# Minibinder design review: shikimate kinase

The target was shikimate kinase from Gammaproteobacteria.

Target sequence: MNTLDATRSTKTAAITLIGMAGAGKSTIGVLLAKRLVKRFVDTDLVIQETEQRSLQDILNRDGYLELRAVEARVLQCVDPAGAVVATGGSAVYSVTAMAHLSSATKVVYLKVPLAEVIRRIGDYSGRGIAKPPEQSLEDTFKERQRKYERWADLTVDATRPVETVVNEICTWLKQQTRP

Starting binder sequence: QDLFDDLDPENKKAIIRYFLNKYKKYLTPGNRDEFLSAADGPDFDEDAMEEVIRRFSKIVREAR

In silico complex, binder last:
Amino acid sequence: MNTLDATRSTKTAAITLIGMAGAGKSTIGVLLAKRLVKRFVDTDLVIQETEQRSLQDILNRDGYLELRAVEARVLQCVDPAGAVVATGGSAVYSVTAMAHLSSATKVVYLKVPLAEVIRRIGDYSGRGIAKPPEQSLEDTFKERQRKYERWADLTVDATRPVETVVNEICTWLKQQTRP
Amino acid sequence: QDLFDDLDPENKKAIIRYFLNKYKKYLTPGNRDEFLSAADGPDFDEDAMEEVIRRFSKIVREAR
């Protein structure tokens, strides 16, 4: 593969990252965007910029269904072409938003077991997790895992070092776009 | 939750029509007919609708 073929392979490799809070979507997303020479879009930041409120403030004042709706609207306004898009953990609840992203990107699920999610996020009460207040994180995890797996074009073990995860995604992308 | 909270025939038609219109420039008659035919299945539920839309999104991705 020559330089032009490598550039074309990475140019068509727009990526959407999905997964639970704490899976490393922002960290892996930034490094992946740097490696692929793509824009990075962190949709949590876009939501906060658009709403002029933190995710937790939206959740506390308007509830989890409104936070999910806000996320879905923001996702549908993002131009995913030529980007690495890091989504919020509840993005998969909107088929409209996911279809928009999946129509222009490969969807990568950063998979982390529940025990690791809990260890990474600790006190999740301030993390803006869009779930019913009475629903446990465990029940939220089980509900979302089925949706992440359905939408994913690639599922990766995100318990591994960030470097390893990024390398695996890049290797897979080259395989998807080989002439 | 959102479009899938109550999947009755009118909501199914609205969802299908929305996607057909949103992505009309990427559609062929064959792709459009395939999407419509899948949505008319006898046991079309929320999971089936999500899967049809997921498959459609990949058709659009390949057409880009």

Every structure and binding outcome described here was computed, and none was measured.

## Helix 3 and the charged target surface

The first variant combined Glu50→Asp in binder helix 3 with Arg64→Leu at the C-terminus. Glu50 had formed salt bridges with target Lys147 and Arg150 and rested against Trp151, while Arg64 only grazed target Ser103 and Ala104. Predicted binding was weaker, and the starting sequence remained the working design. The model could not place the variant reliably. Aspartate keeps the negative charge but is one methylene shorter, so it may have fallen short of its partners, although Leu64 could also have contributed.

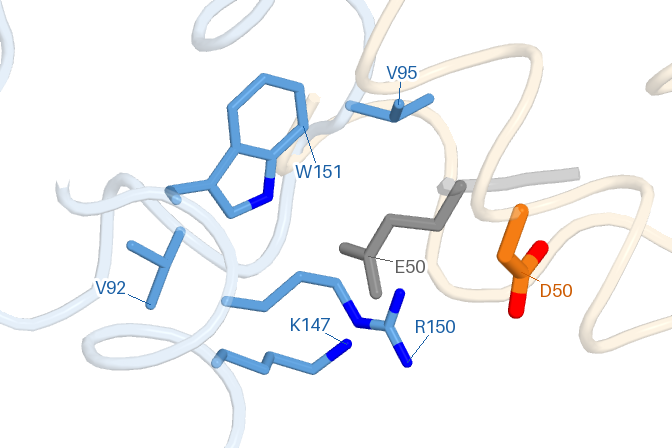
Glu50→Asp overlaid on the earlier pose near target Val95, Lys147, Arg150 and Trp151, with the old side chain gray, the new one orange and target residues blue. Here and below, any dashes link polar atoms that lie close in one sampled model; the text counts only contacts that most of the models share.

Next came Tyr23→His in helix 1 and Arg61→Thr in helix 3. Tyr23 had lain against target Ser103. Arg61 had hydrogen-bonded to the target backbone at Ser102 and Thr105 and paired with Asp153, despite the like charge of nearby Lys106. The result was a predicted loss, with no dependable binding mode. Threonine has neither arginine's reach nor its charge, which makes it the likelier cause.

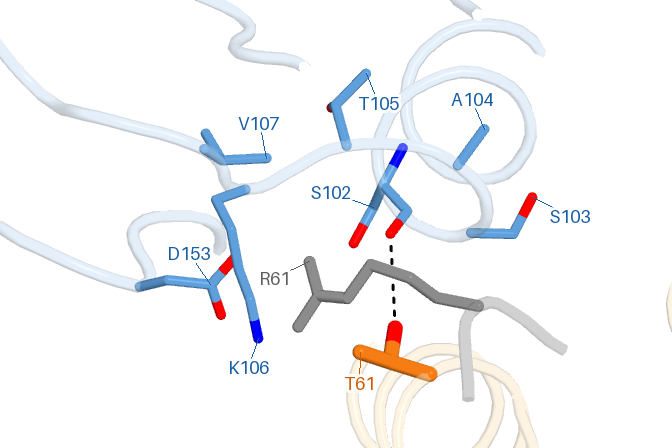
Arg61→Thr beside target residues Ser102 to Val107 and Asp153.

Arg54→Lys was paired with Arg64→Gln. Arg54, in helix 3, had rested on target Arg150 and Trp151, and Arg64 lay at the margin of the site. This variant ranked worse, and its position on the target was uncertain. Lysine preserves the charge but lacks the flat guanidinium group, so shape may matter at position 54.

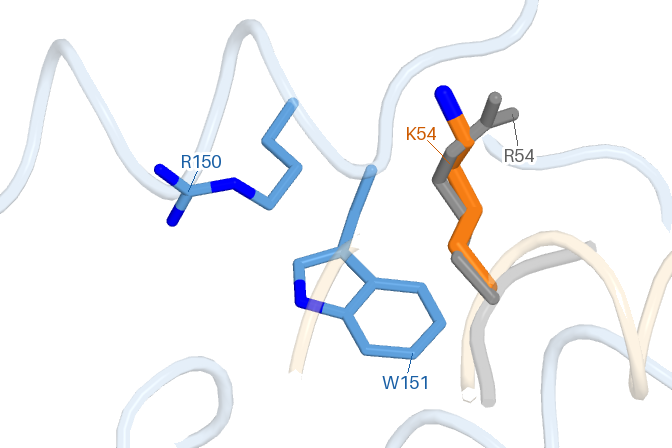
Arg54→Lys near target Arg150 and Trp151.

Arg54→Asp and Lys58→Asp reversed two charges on helix 3, replacing the residue against target Arg150 and Trp151 and a salt-bridge partner of target Asp153. By the model, this variant was less likely to bind, and no credible complex emerged. Asp58 would probably repel Asp153, while Asp54 would offer Trp151 little surface.

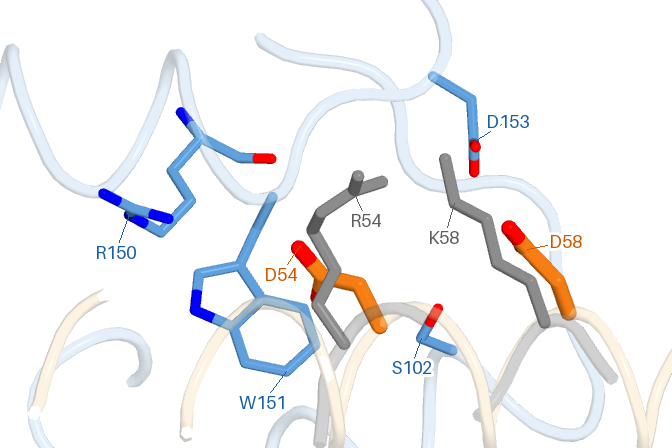
Arg54→Asp and Lys58→Asp overlaid on the earlier pose near target Ser102, Arg150, Trp151 and Asp153.

Asp47→Glu and Glu50→Lys altered the acidic stretch of the same helix. Asp47 had paired with target Arg146, and Glu50 with target Lys147 and Arg150. The predicted effect was negative, again without a reliable placement. Lys50 would bring a positive charge into an already basic patch, a more plausible problem than the mild lengthening at position 47.

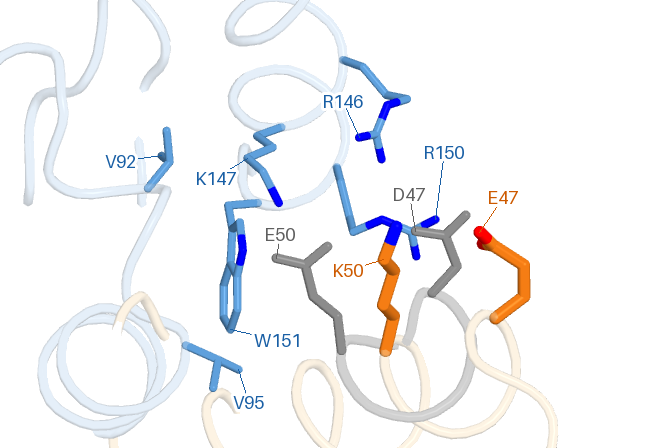
Glu50→Lys and Asp47→Glu overlaid on the earlier pose near target Val95, Arg146, Lys147, Arg150 and Trp151.

## The surface from Val95 to Ser103

Tyr23→Leu and Ser57→Leu changed two binder residues that touched target Ser103. Ser57, in helix 3, also sat against target Ala99 and Ser102 and hydrogen-bonded to the latter. The variant ranked worse, leaving the starting sequence in place. Its binding mode was unresolved. Leucine may be too bulky for position 57, though the removal of Tyr23 is another possible cause.

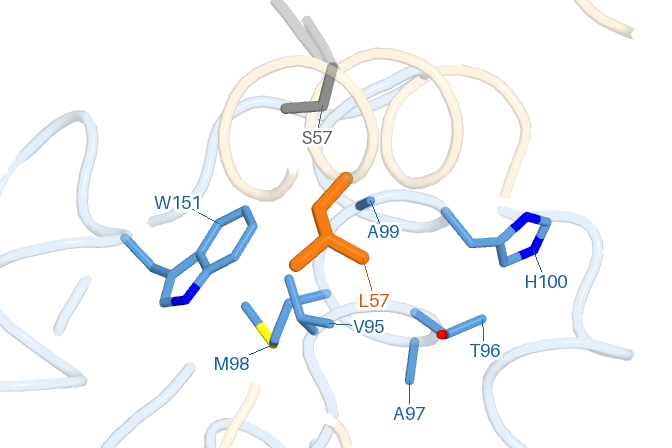
Ser57→Leu overlaid on the earlier pose near target Val95 to His100 and Trp151.

The following variant carried Leu3→Phe in the N-terminal loop and Ile53→Val in helix 3. Leu3 had brushed target Val95 and Thr96, and Ile53 had leaned on Val95. It produced a large predicted gain and became the working design. Val53 kept the Val95 contact, while Phe3 lightly touched target Gln76. The smaller valine may have let the helix seat better, but these modest contact differences do not explain so large a gain, and neither change was tested alone.

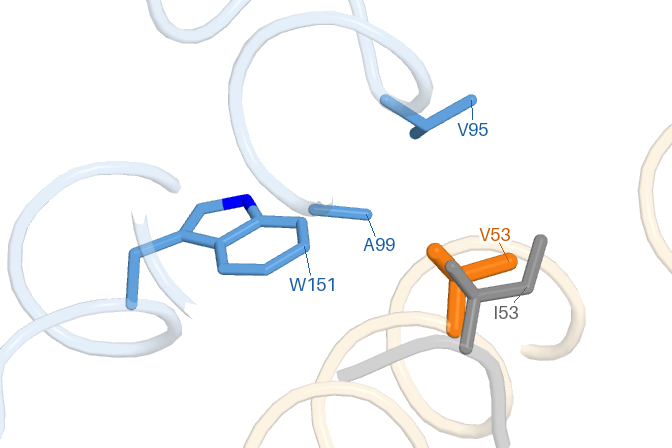
Ile53→Val near target Val95, Ala99 and Trp151.

Asn11→Gln in helix 1 was combined with Ser57→Ala. Asn11 had no consistent target contact, whereas Ser57 hydrogen-bonded to target Ser102. Predicted binding was much weaker, and both changes were dropped. Gln11 made no consistent contact either, and Ala57 stayed against target Ala99, Ser102 and Ser103 without the hydrogen bond. Elsewhere, binder Asp47 gained a salt bridge to target Arg146, and binder Arg61 touched target Ala104. The missing hydroxyl was a visible difference, but this pair could not establish it as the cause.

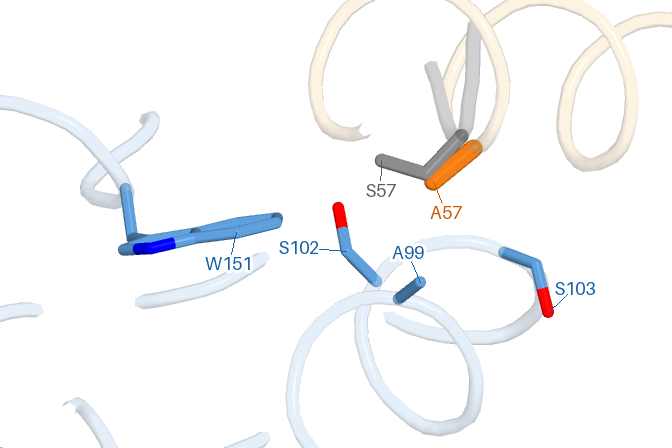
Ser57→Ala near target Ala99, Ser102, Ser103 and Trp151.

Phe19→Leu in helix 1 came with Asp40→Arg in helix 2. Phe19 had covered target Thr96 and Ala99, and Asp40 had no regular partner on the target. The variant ranked better, so both changes were carried forward. Leu19 retained only Ala99, and Arg40 found no regular partner. Binder Val53 now reached target Trp151 and binder Asp6 met target Ser94, while binder Arg54 lost a hydrogen bond to the backbone of target Arg150. A smaller hydrophobic residue may have allowed a closer fit, though an indirect effect of Arg40 remained possible.

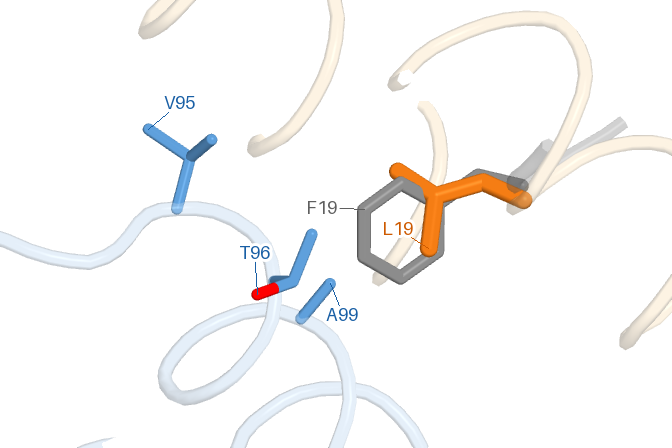
Phe19→Leu near target Val95, Thr96 and Ala99.

## Helix 1 and the polar contacts of helix 3

Gln1→Asp and Arg61→Glu added acids near both ends of the binder. Gln1 had only skimmed target Cys77, while Arg61 bonded to the target backbone at Ser102 and Thr105 and to the side chain of Asp153. A large predicted loss followed, and the model found no trustworthy arrangement. Glutamate cannot donate arginine's hydrogen bonds and would be expected to repel Asp153. Together with the threonine variant, this suggested that position 61 needs a long, positively charged donor.

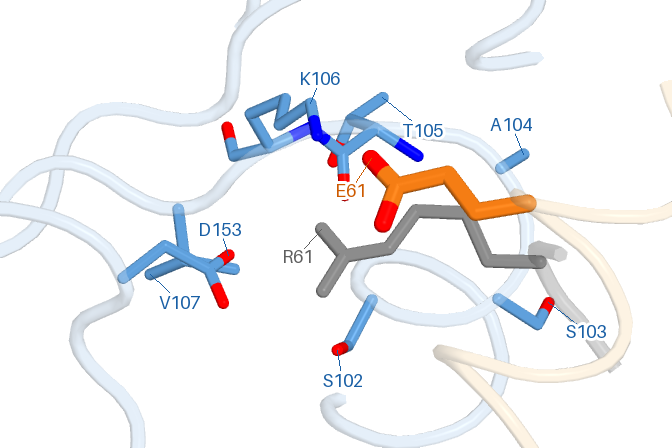
Arg61→Glu overlaid on the earlier pose beside target Ser102 to Val107 and Asp153.

Ile15→Leu in helix 1 was tested with Glu51→Trp in helix 3. Ile15 had rested on target Val95, and Glu51 had formed a salt bridge with target Arg150. The variant ranked far worse. Leu15 merely grazed target Thr96, Trp51 had no stable contact, and binder Tyr18 came away from Thr96. Binder Arg54 recovered its hydrogen bond to the target Arg150 backbone, but this apparently did not offset the poorer helix 1 packing and the missing salt bridge.

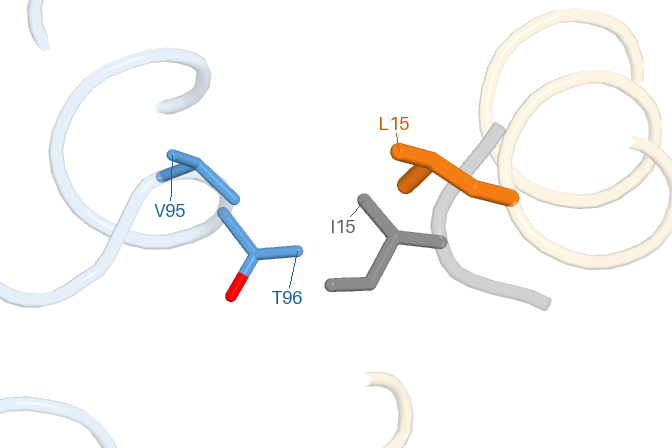
Ile15→Leu near target Val95 and Thr96.

Leu19→Lys and Glu50→Gly replaced the binder's helix 1 contact with target Ala99 and the glutamate that touched target Val95 and paired with Lys147 and Arg150. The predicted effect was strongly negative, and the variant could not be placed with confidence. Lysine would put a charge against a nonpolar patch, while glycine removes the salt bridges and tends to destabilize helices. Either could have been enough.

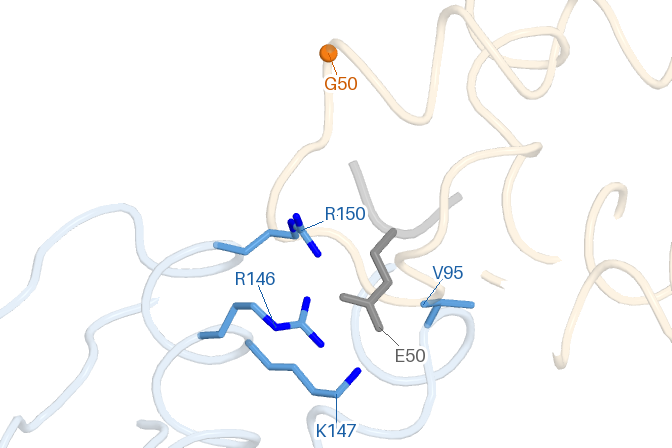
Glu50→Gly overlaid on the earlier pose near target Val95, Arg146, Lys147 and Arg150.

## The N-terminal loop and the face of helix 3

Asp8→Thr in the N-terminal loop and Phe56→Met in helix 3 changed residues with no lasting target contact. Predicted binding was stronger, and this became the working design. Neither new side chain engaged the target consistently. Binder Val53 gained contact with target Ala99, while binder Asp6 lost its hold on target Ser94 and the Val95 backbone. A shift in the binder's internal packing could be responsible, but the contacts alone do not account for the gain.

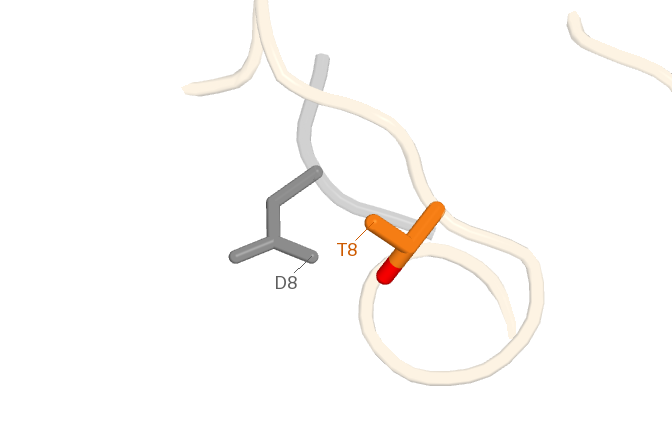
Asp8→Thr, with no target residue close enough to be drawn.

Val52→Ile was paired with Ser57→Ala, both in helix 3. Val52 had no persistent target contact, and Ser57 still hydrogen-bonded to target Ser102. The variant ranked about the same and was not adopted. Ile52 gained no partner, and Ala57 kept the packing against target Ala99, Ser102 and Ser103. The hydrogen bond disappeared, as did the salt bridge from binder Lys58 to target Asp153. The serine hydroxyl therefore seemed dispensable here, and the earlier loss with Ala57 may have reflected Gln11 or the different surrounding sequence.

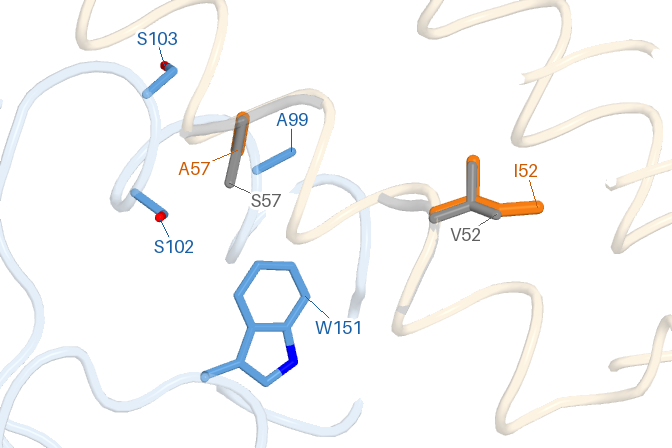
Ser57→Ala and Val52→Ile, shown with target Ala99, Ser102, Ser103 and Trp151.

Asp5→Ala in the loop accompanied Met49→Val in helix 3. Asp5 had touched target Leu65, and Met49 had touched target Val95. Predicted binding was essentially unchanged, so the working design stood. Ala5 met target Ala69, and Val49 no longer held Val95. The binder's Phe4 backbone gained a hydrogen bond to target Ser94, and its Asp6 paired with target Arg68. Contacts from binder Phe3 to target Ala72 and from binder Glu46 to target Lys147 were lost. These exchanges may have roughly cancelled.

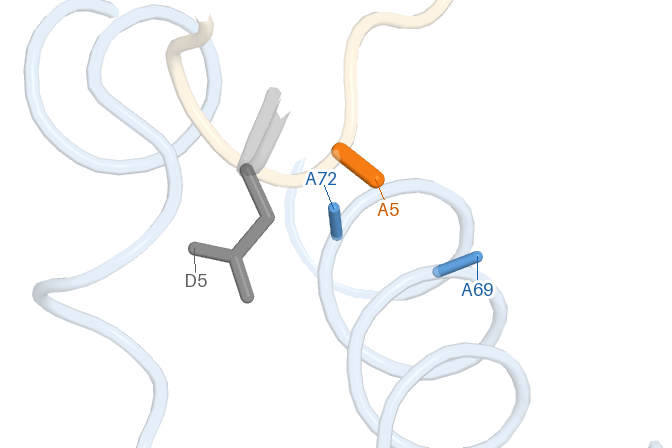
Asp5→Ala near target Ala69 and Ala72, with the old binder overlaid on the new pose.

Ser57→Tyr and Lys58→Arg replaced the small residue against target Ala99, Ser102 and Ser103 and the partner of target Asp153. By the model, the variant was far less likely to bind, and it had no well-defined position on the target. Arginine preserves the charge at position 58, so crowding by Tyr57 was the likelier cause, consistent with the leucine variant.

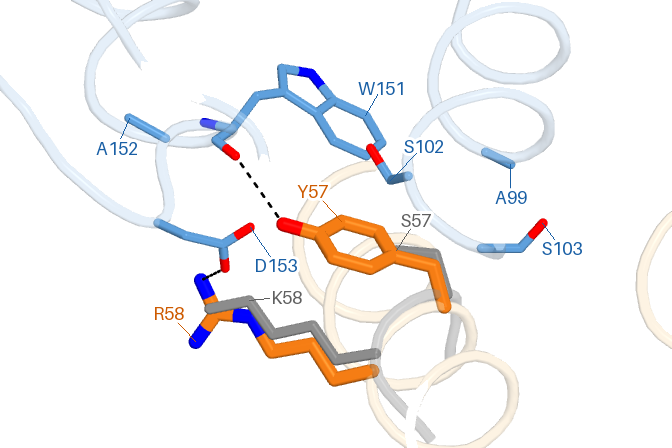
Ser57→Tyr and Lys58→Arg near target Ala99, Ser102, Ser103, Trp151 and Asp153.

## The interface as a whole

The best design carried Leu3→Phe, Asp8→Thr, Phe19→Leu, Asp40→Arg, Ile53→Val and Phe56→Met. It ranked far better than the starting binder, and its interface was predicted with confidence.

Final binder sequence: QDFFDDLTPENKKAIIRYLLNKYKKYLTPGNRDEFLSAARGPDFDEDAMEEVVRRMSKIVREAR

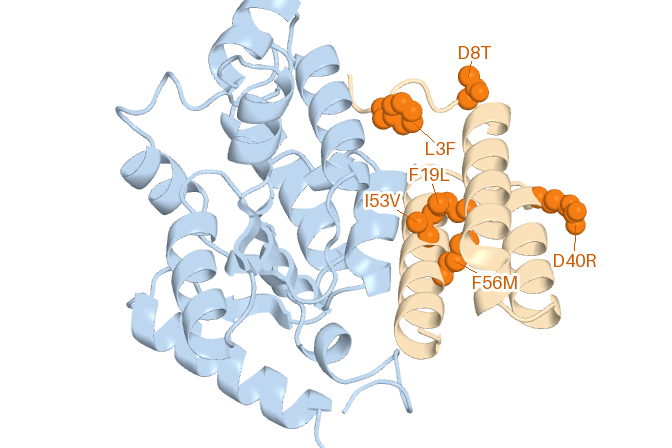
The final complex, with the target pale blue, the binder pale orange and side chains that differ from the start shown as orange spheres.

The predictions favor a binder whose helix 3 sets compact side chains against the target, with charged residues on either side. Because changes were always paired, the preferences at single positions are inferences. Binder Val53 suits the nonpolar surface of target Val95, Ala99 and Trp151. Position 57 appears to need a small residue: serine is the safer choice, and alanine was tolerated in one of two settings. Helix 1 completes this surface, with Ile15 on target Val95, Tyr18 on Thr96, Leu19 on Ala99 and Tyr23 on Ser103.

Toward target Lys147 and Arg150, the predictions favor acidic binder residues, above all Glu50, supported by Glu46 and Asp47. They also favor Arg54 against target Arg150 and Trp151, and Arg61 reaching target Asp153 and the backbone at Ser102 and Thr105, with Lys58 as a further partner for Asp153.

The predictions argue against bulk at binder position 57, shortening or reversing the charge at 50, 54 or 61, an acid at 58, and a charge at 19. The N-terminal loop seemed more adaptable, and positions outside the direct interface merit exploration, since changes there also accompanied predicted gains.